# Shaping a nanobody against a bacterial cytidylyltransferase

The target was 2-C-methyl-D-erythritol 4-phosphate cytidylyltransferase from a Planctomycetota bacterium, an enzyme of isoprenoid precursor synthesis.

Target sequence: MTADTAAVLVAAGQGRRMGGMNKALLRLGGRPVLEYSLRTLRESPSIGRILLVMNAFDLERLAAEWQTDPMTLGADEVVAGGEERWLSSRNGCEAAAKSALPYLLVHDAARPLLQAKDLESVLAAARKSGAALAAEPLSDTLKQSCSDTRVQSTVPREGLWRAQTPQVARMQWMLQAFSSWNTATDGLPTDESMMLERIGHPPELVPCQGPNFKITLPRDLLLAEALMRDSAVVDFGS

Starting nanobody: QVQLVETGGGLVQPGGSLRLSCTASGFTFSEKGMTWYRQAPGKQRELVAVILSGGVSGNYTDSVRGRFTISRDNTKNMVYLQMNSLKPEDTAVYYCNVLGSNSWGQGTQVTVSS

A model of the two together, with the target as the first chain:
């Protein structure tokens, strides 16, 4: 099979104007978090080009702290991020459009445990329906608040999912989703699937077999370390 | 002993162009990414552009995107910054550096004034 997908790996996390620690550069198993997602993408026969979205400040830190750069880690191109995640994603997707590949994939670098089988499942769904995302059914009861800490109601969770990445669509649909979004009337988009919904291409939800949580808290690193030791749950090929 | 010598600055009118050069020595140039920074009076030093060791340019700040182009010549150990469509807010001392390094040269002054 010829590669048909350009991948955008978003690693422009919490670095607003040199702000907080970029989680994609944290240590996981002796390596930077972003390296795991890069490897999974690089090893997929479906992925023909990998664009890393990383701000120049974080490139400095990668070089200084890890003595490496994105090209050595497997990226084909690096683009700067924007002030918001959706702008970072847009920058990567616009650069990826030059590849002329039929599909565009966006993945968060802070989701290092994505398994190759789950990546291929999302890609297969996107090829069939035109757009798909990794997702997870909700497991906890949801509460709606009416004040700071007072419960207003329990939200029925049947049919509700946690959106994850990768999120994949036909190249033309993804580019149209970005170009059609108007923050003055639509607000800030939370992910690519939200923008795809707005233009009439709601993606298919694809449940992952393996863990695919985002590193957001210190305990997420501890959990990721523990899970990497269990090859029945997480397999990076040795 | 990393040594970085910036040249090519000067006075230019708005809309004009300049080409900055940086001669680098004291390290294996072809194996390192290179940067351009600038510092305006009373401001903090800010990163302008990065070029990786493989020669792929790419990572620019939004304020200079489309106007500035970084390039390198590994045979001469040089990095360049082509600056087009210059604006008064581009007035600053420009410094090159090795990606990940905190060693600085003297810089070269760029002044954009009518």
């Amino acid at each position: 099979m010829t590669a048909d997908t350009a991948a955008v790996l978003v690693a422009a996390g919490q670095g607003r104007r040199m702000g907080g620690m970029n989680k994609a550069l944290l240590r996981l198993g002796g390596r930077p978090v972003l390296e795991y997602s890069l490897r999974t993408l690089r090893e997929s026969p479906s992925i023909g080009r990998i664009l890393l979205v990383m701000n120049a400040f974080d490139l400095e830190r990668l070089a200084a702290e890890w003595q490496t750069d994105p090209m050595t880690l497997g990226a084909d191109e690096v683009v700067a991020g924007g002030e918001e995640r959706w702008l970072s994603s847009r920058n990567g997707c616009e650069a990826a459009a030059k590849s002329a590949l039929p599909y565009l994939l966006v993945h968060d670098a802070a989701r290092p445990l994505l398994q190759a089988k789950d990546l291929e499942s999302v890609l297969a769904a996107a090829r069939k329906s035109g757009a798909a995302l990794a997702a997870e059914p909700l497991s906890d009861t949801l509460k709606q608040s009416c004040s700071d800490t007072r419960v207003q109601s329990t939200v029925p969770r049947e049919g509700l999912w946690r959106a994850q990445t990768p999120q994949v669509a036909r190249m033309q649909w993804m580019l149209q989703a970005f170009s059609s979004w108007n923050t003055a009337t639509d607000g800030l988009p939370t992910d690519e699937s939200m923008m795809l919904e707005r233009i009439g291409h709601p993606p298919e939800l694809v449940p992952c077999q393996g863990p695919n949580f985002k590193i957001t808290l210190p305990r997420d690193l501890l959990l990721a370390e523990a899970l990497m030791r269990d090859s029945a749950v997480v397999d990076f090929g040795s | 002993q990393v040594q970085l010598v910036e040249t090519g600055g000067g006075l230019v009118q708005p809309g004009g162009s300049l080409r900055l050069s940086c001669t680098a020595s004291g390290f294996t140039f072809s194996e390192k990414g290179m940067t351009w920074y600038r510092q305006a009076p009373g401001k903090q030093r800010e990163l302008v552009a990065v070029i990786l060791s493989g020669g792929v340019s790419g990572n620019y700040t939004d304020s200079v995107r489309g106007r500035f182009t970084i390039s390198r010549d590994n045979t001469k150990n040089m990095v360049y910054l082509q600056m087009n469509s210059l604006k008064p807010e581009d007035t600053a001392v420009y410094y090159c550096n090795v990606l990940g390094s905190n060693s600085w040269g003297q810089g070269t002054q760029v002044t954009v004034s009518s």

The site combined hydrophobic side chains with two acids, Glu60 and Asp69. Binder Leu47 rested on target Ala56, Val50 and Leu99 on target Leu59, and Leu52 and Val56 on target Met71. Binder Tyr37 and Gly100 hydrogen-bonded to Glu60, and binder Ser53 to Asp69. Numbering is sequential along each chain and follows no antibody scheme.

Every structure here was computed, and each statement about binding is a prediction drawn from the modeled interface rather than a measurement.

## 1. Gly54 to Ser

The first step gave a side chain to binder Gly54, a CDR2 residue with no consistent target contact. The variant ranked far lower, and the model could not place it reliably. The contacts did not explain this, though the loop may have needed glycine's backbone freedom.

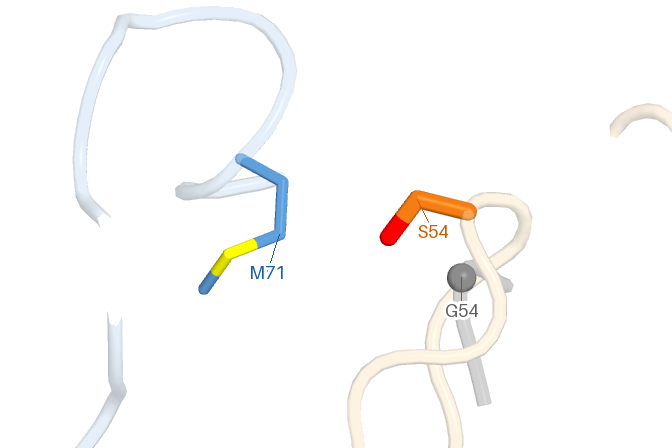
Gly54 to Ser beside target Met71, with old side chains in gray, new ones in orange and target residues in blue. Dashes in these pictures mark polar contacts in a single prediction; some don't hold up in repeat predictions, and the text doesn't count them.

## 2. Asn59 to Arg

Binder Asn59, in CDR2, only grazed target Ala80 before its replacement by arginine. A large predicted loss followed, with no dependable pose. The long, charged side chain may have lacked room against the target.

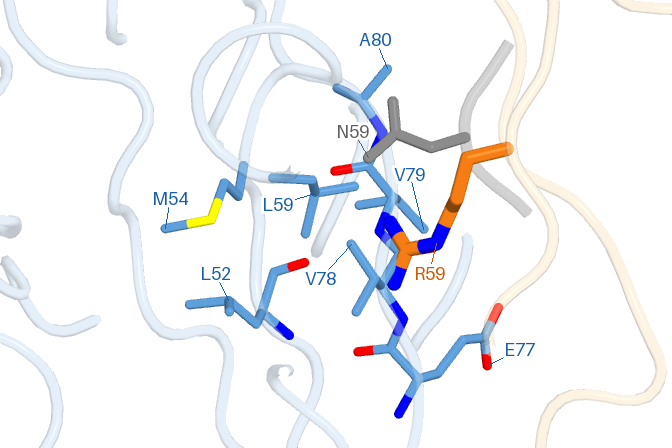
Asn59 to Arg, overlaid on the earlier pose, with target residues including Met54, Leu59 and Ala80.

## 3. Leu99 to Phe

In CDR3, binder Leu99 lay against target Leu59, Glu60 and Ala63. Phenylalanine here was predicted to diminish binding sharply, and its contacts were uncertain. Both side chains are hydrophobic, so the rigid ring was probably a poorer fit to the helix surface.

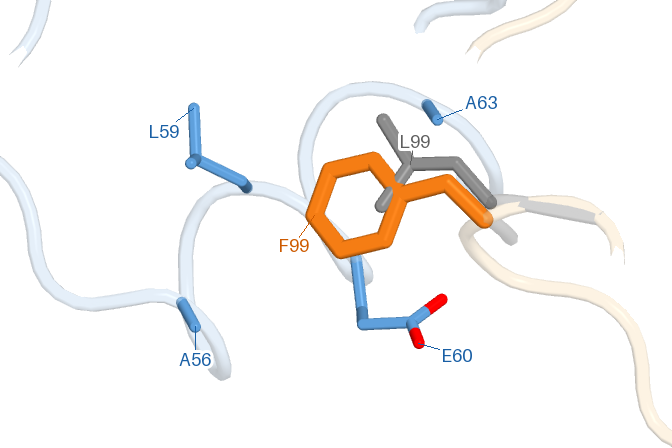
Leu99 to Phe on the earlier pose, with target Ala56, Leu59, Glu60 and Ala63.

## 4. Gly100 to Asp

Aspartate replaced binder Gly100, whose backbone hydrogen-bonded from CDR3 to target Glu60. By the model, this variant was far less likely to bind, and no trustworthy pose emerged. Repulsion between the two acids was one possible cause, and the loss of glycine was another.

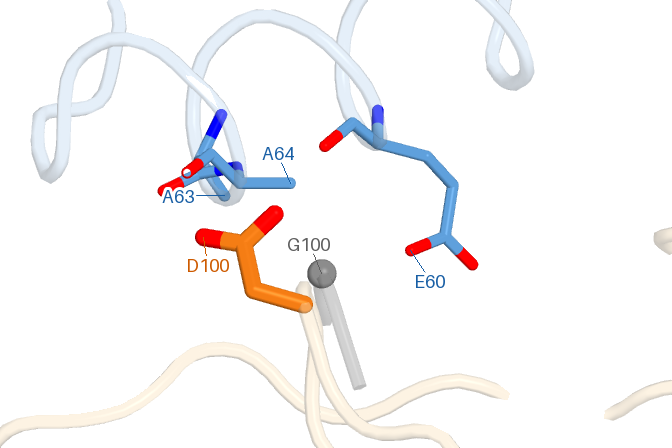
Gly100 to Asp on the earlier pose, with target Glu60, Ala63 and Ala64.

## 5. Gly100 to Val

The same glycine, partner to target Glu60, became valine. This design also ranked far lower and could not be positioned with confidence. Valine is uncharged, which pointed toward crowding or backbone strain.

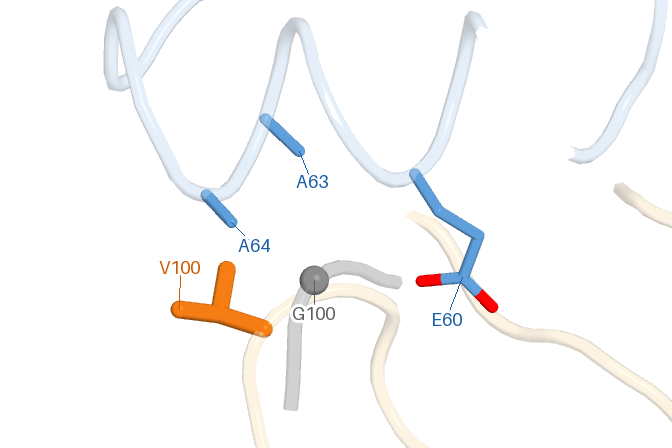
Gly100 to Val on the earlier pose, near target Glu60, Ala63 and Ala64.

## 6. Gly100 to Ala

Alanine added a single methyl group to binder Gly100, beside its bond to target Glu60. The predicted loss was again large, and the pose was unresolved. Apparently even a methyl group was incompatible with the available space or the loop's shape. The starting design remained the current lead.

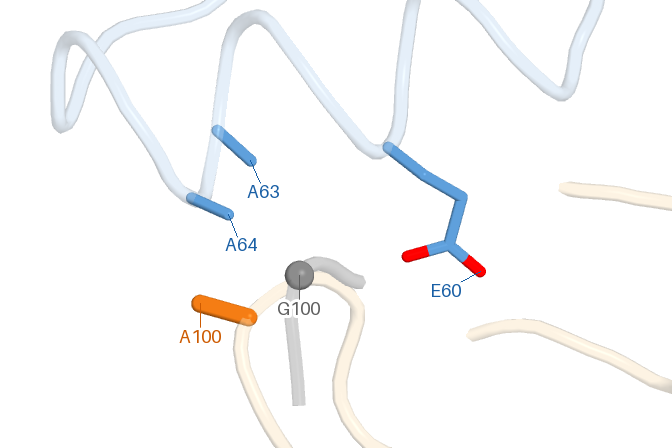
Gly100 to Ala on the earlier pose, beside target Glu60, Ala63 and Ala64.

## 7. Glu31 to Leu

Binder Glu31, in CDR1, had no lasting contact with the target and was changed to leucine. The replacement was predicted to boost binding, and the variant became the current lead.

Leu31 made no lasting contact either, but binder Ser53 gained a backbone hydrogen bond to target Asp69. The benefit was presumably indirect, perhaps from adjusting the neighboring loop or from removing a negative charge on a binder facing an acidic site.

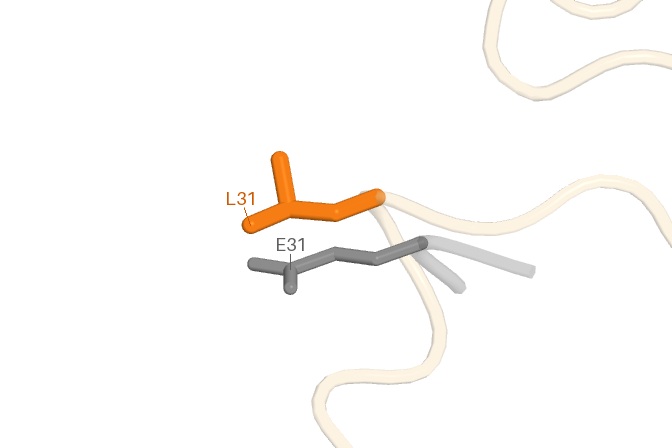
Glu31 to Leu, with no target residue near enough to draw.

## 8. Gly54 to Ser

In the current lead, binder Gly54 lightly brushed target Met71, and serine was tried in this setting. It ranked far lower, without a reliable pose. The same result in two backgrounds strengthened the inference that this loop depended on glycine.

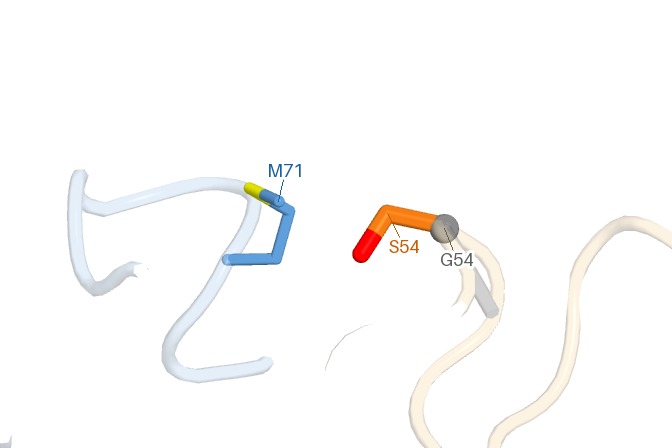
Gly54 to Ser, shown with target Met71.

## 9. Val56 to Gly

Binder Val56, in CDR2, by now touched target Met71, Asp76 and Glu77. Replacing it with glycine was expected to enhance affinity, and Gly56 joined Leu31 in the current lead.

Gly56 kept no regular target contact, and the nanobody shifted on the site. Binder Val50 reached target Ala56, binder Leu52 reached target Val78, and binder Asn59 hydrogen-bonded to the backbone of target Met54. In exchange, binder Tyr60 lost its own bond to that backbone and its contact with Ala56, while Ser53 lost its backbone bond to Asp69. Removing the valine plausibly let the rest of CDR2 settle more favorably on the hydrophobic patch.

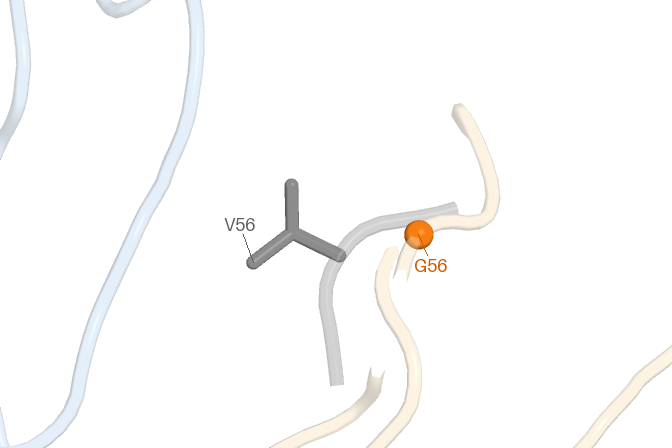
Val56 to Gly, with the old binder overlaid on the new pose and no target residue near enough to draw.

## 10. Gly100 to Asn

After the shift, binder Gly100 still held target Glu60 through its backbone. Asparagine here was expected to reduce affinity greatly, and it left the placement uncertain. A neutral side chain able to form hydrogen bonds seemed no substitute for glycine's geometry.

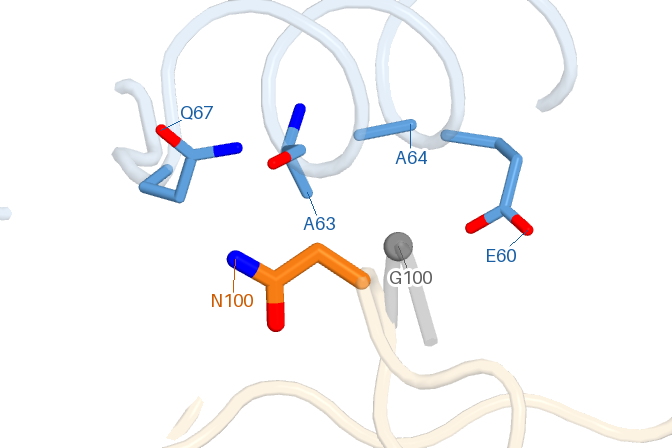
Gly100 to Asn on the earlier pose, with target Glu60, Ala63, Ala64 and Gln67.

## 11. Gly100 to Ser

Small, polar serine next took the place of binder Gly100 opposite target Glu60. The result was a large predicted loss, with no convincing arrangement of the complex. As with alanine, being small was apparently not enough.

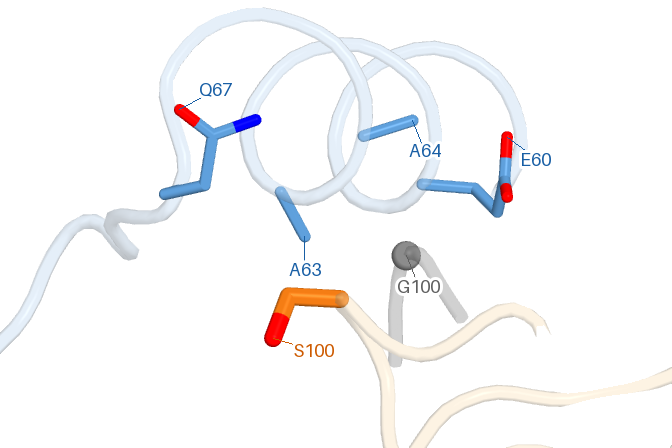
Gly100 to Ser, with target Glu60, Ala63, Ala64 and Gln67.

## 12. Leu52 to Pro

Binder Leu52, which lay on target Pro70, Met71 and Val78, became proline. The model judged this variant far less likely to bind and found no secure pose. Proline restricts the backbone and lacks an amide hydrogen, so it may have distorted CDR2.

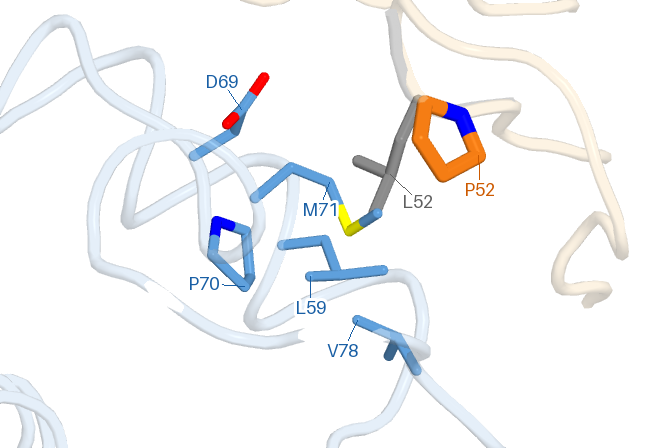
Leu52 to Pro on the earlier pose, with target Leu59, Asp69, Pro70, Met71 and Val78.

## 13. Gly100 to Arg

Arginine brought a positive charge to binder position 100, where glycine had bonded to the acidic target Glu60. The design ranked far lower, and its contacts could not be assigned. Opposite charges had now fared alike, suggesting that shape was the constraint.

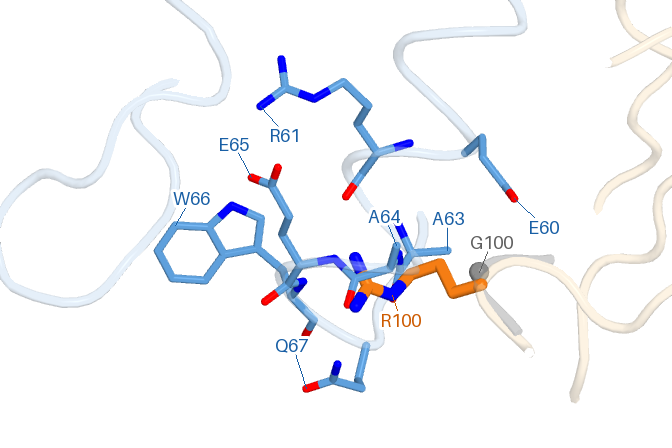
Gly100 to Arg on the earlier pose, with target residues including Glu60, Ala63, Ala64 and Glu65.

## 14. Leu52 to Val

Valine replaced binder Leu52 against target Pro70, Met71 and Val78. This gave a predicted gain and was carried into the current lead.

Val52 retained Met71 and Val78, gave up Pro70 and picked up target Leu59. The shorter, branched side chain probably fitted the patch more closely while keeping the ordinary backbone that proline lacked.

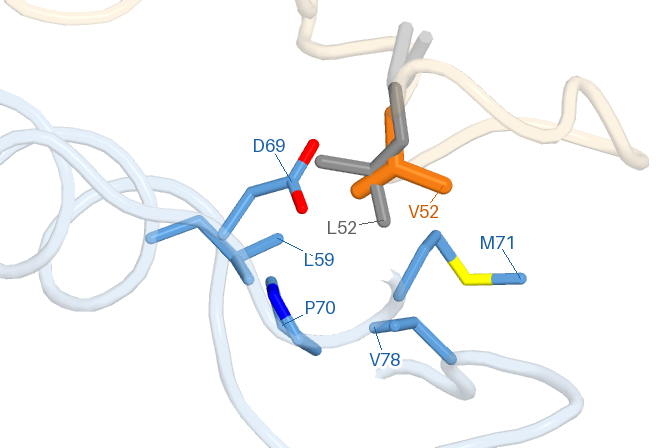
Leu52 to Val, with target Leu59, Asp69, Pro70, Met71 and Val78.

## The final design and what the target favored

The best design combined Glu31 to Leu, Val56 to Gly and Leu52 to Val. It ranked far higher than the start, and its interface was confidently predicted.

Final sequence: QVQLVETGGGLVQPGGSLRLSCTASGFTFSLKGMTWYRQAPGKQRELVAVIVSGGGSGNYTDSVRGRFTISRDNTKNMVYLQMNSLKPEDTAVYYCNVLGSNSWGQGTQVTVSS

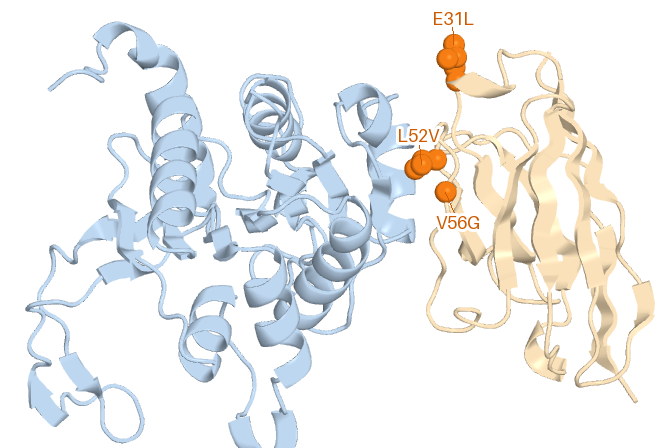
The final complex, with the target in pale blue, the binder in pale orange and side chains changed from the start as orange spheres.

The predictions favored aliphatic side chains across the site. Binder Leu47 and Val50 covered target Ala56, Val50 and Val52 shared target Leu59, and Val52 also met target Met71 and Val78. Binder Leu99 lay along target Glu60 and Ala63.

Neutral polar groups supplied the hydrogen bonds. Binder Tyr37 and the Gly100 backbone held target Glu60, while binder Ser53 held target Asp69. Binder Asn59, initially marginal, ended up bonded to the backbones of target Met54 and Ala56 and nestled against Asn55, Ala56, Leu59 and Ala80. Binder positions 37, 47, 50 and 53 were never varied, so their preferences remained untested.

The best-supported preference was for glycine at binder position 100, where every replacement brought a large predicted loss. The model also disfavored serine at binder position 54, arginine at 59, phenylalanine at 99 and proline at 52. It favored leucine at 31 and glycine at 56, although neither consistently touched the target.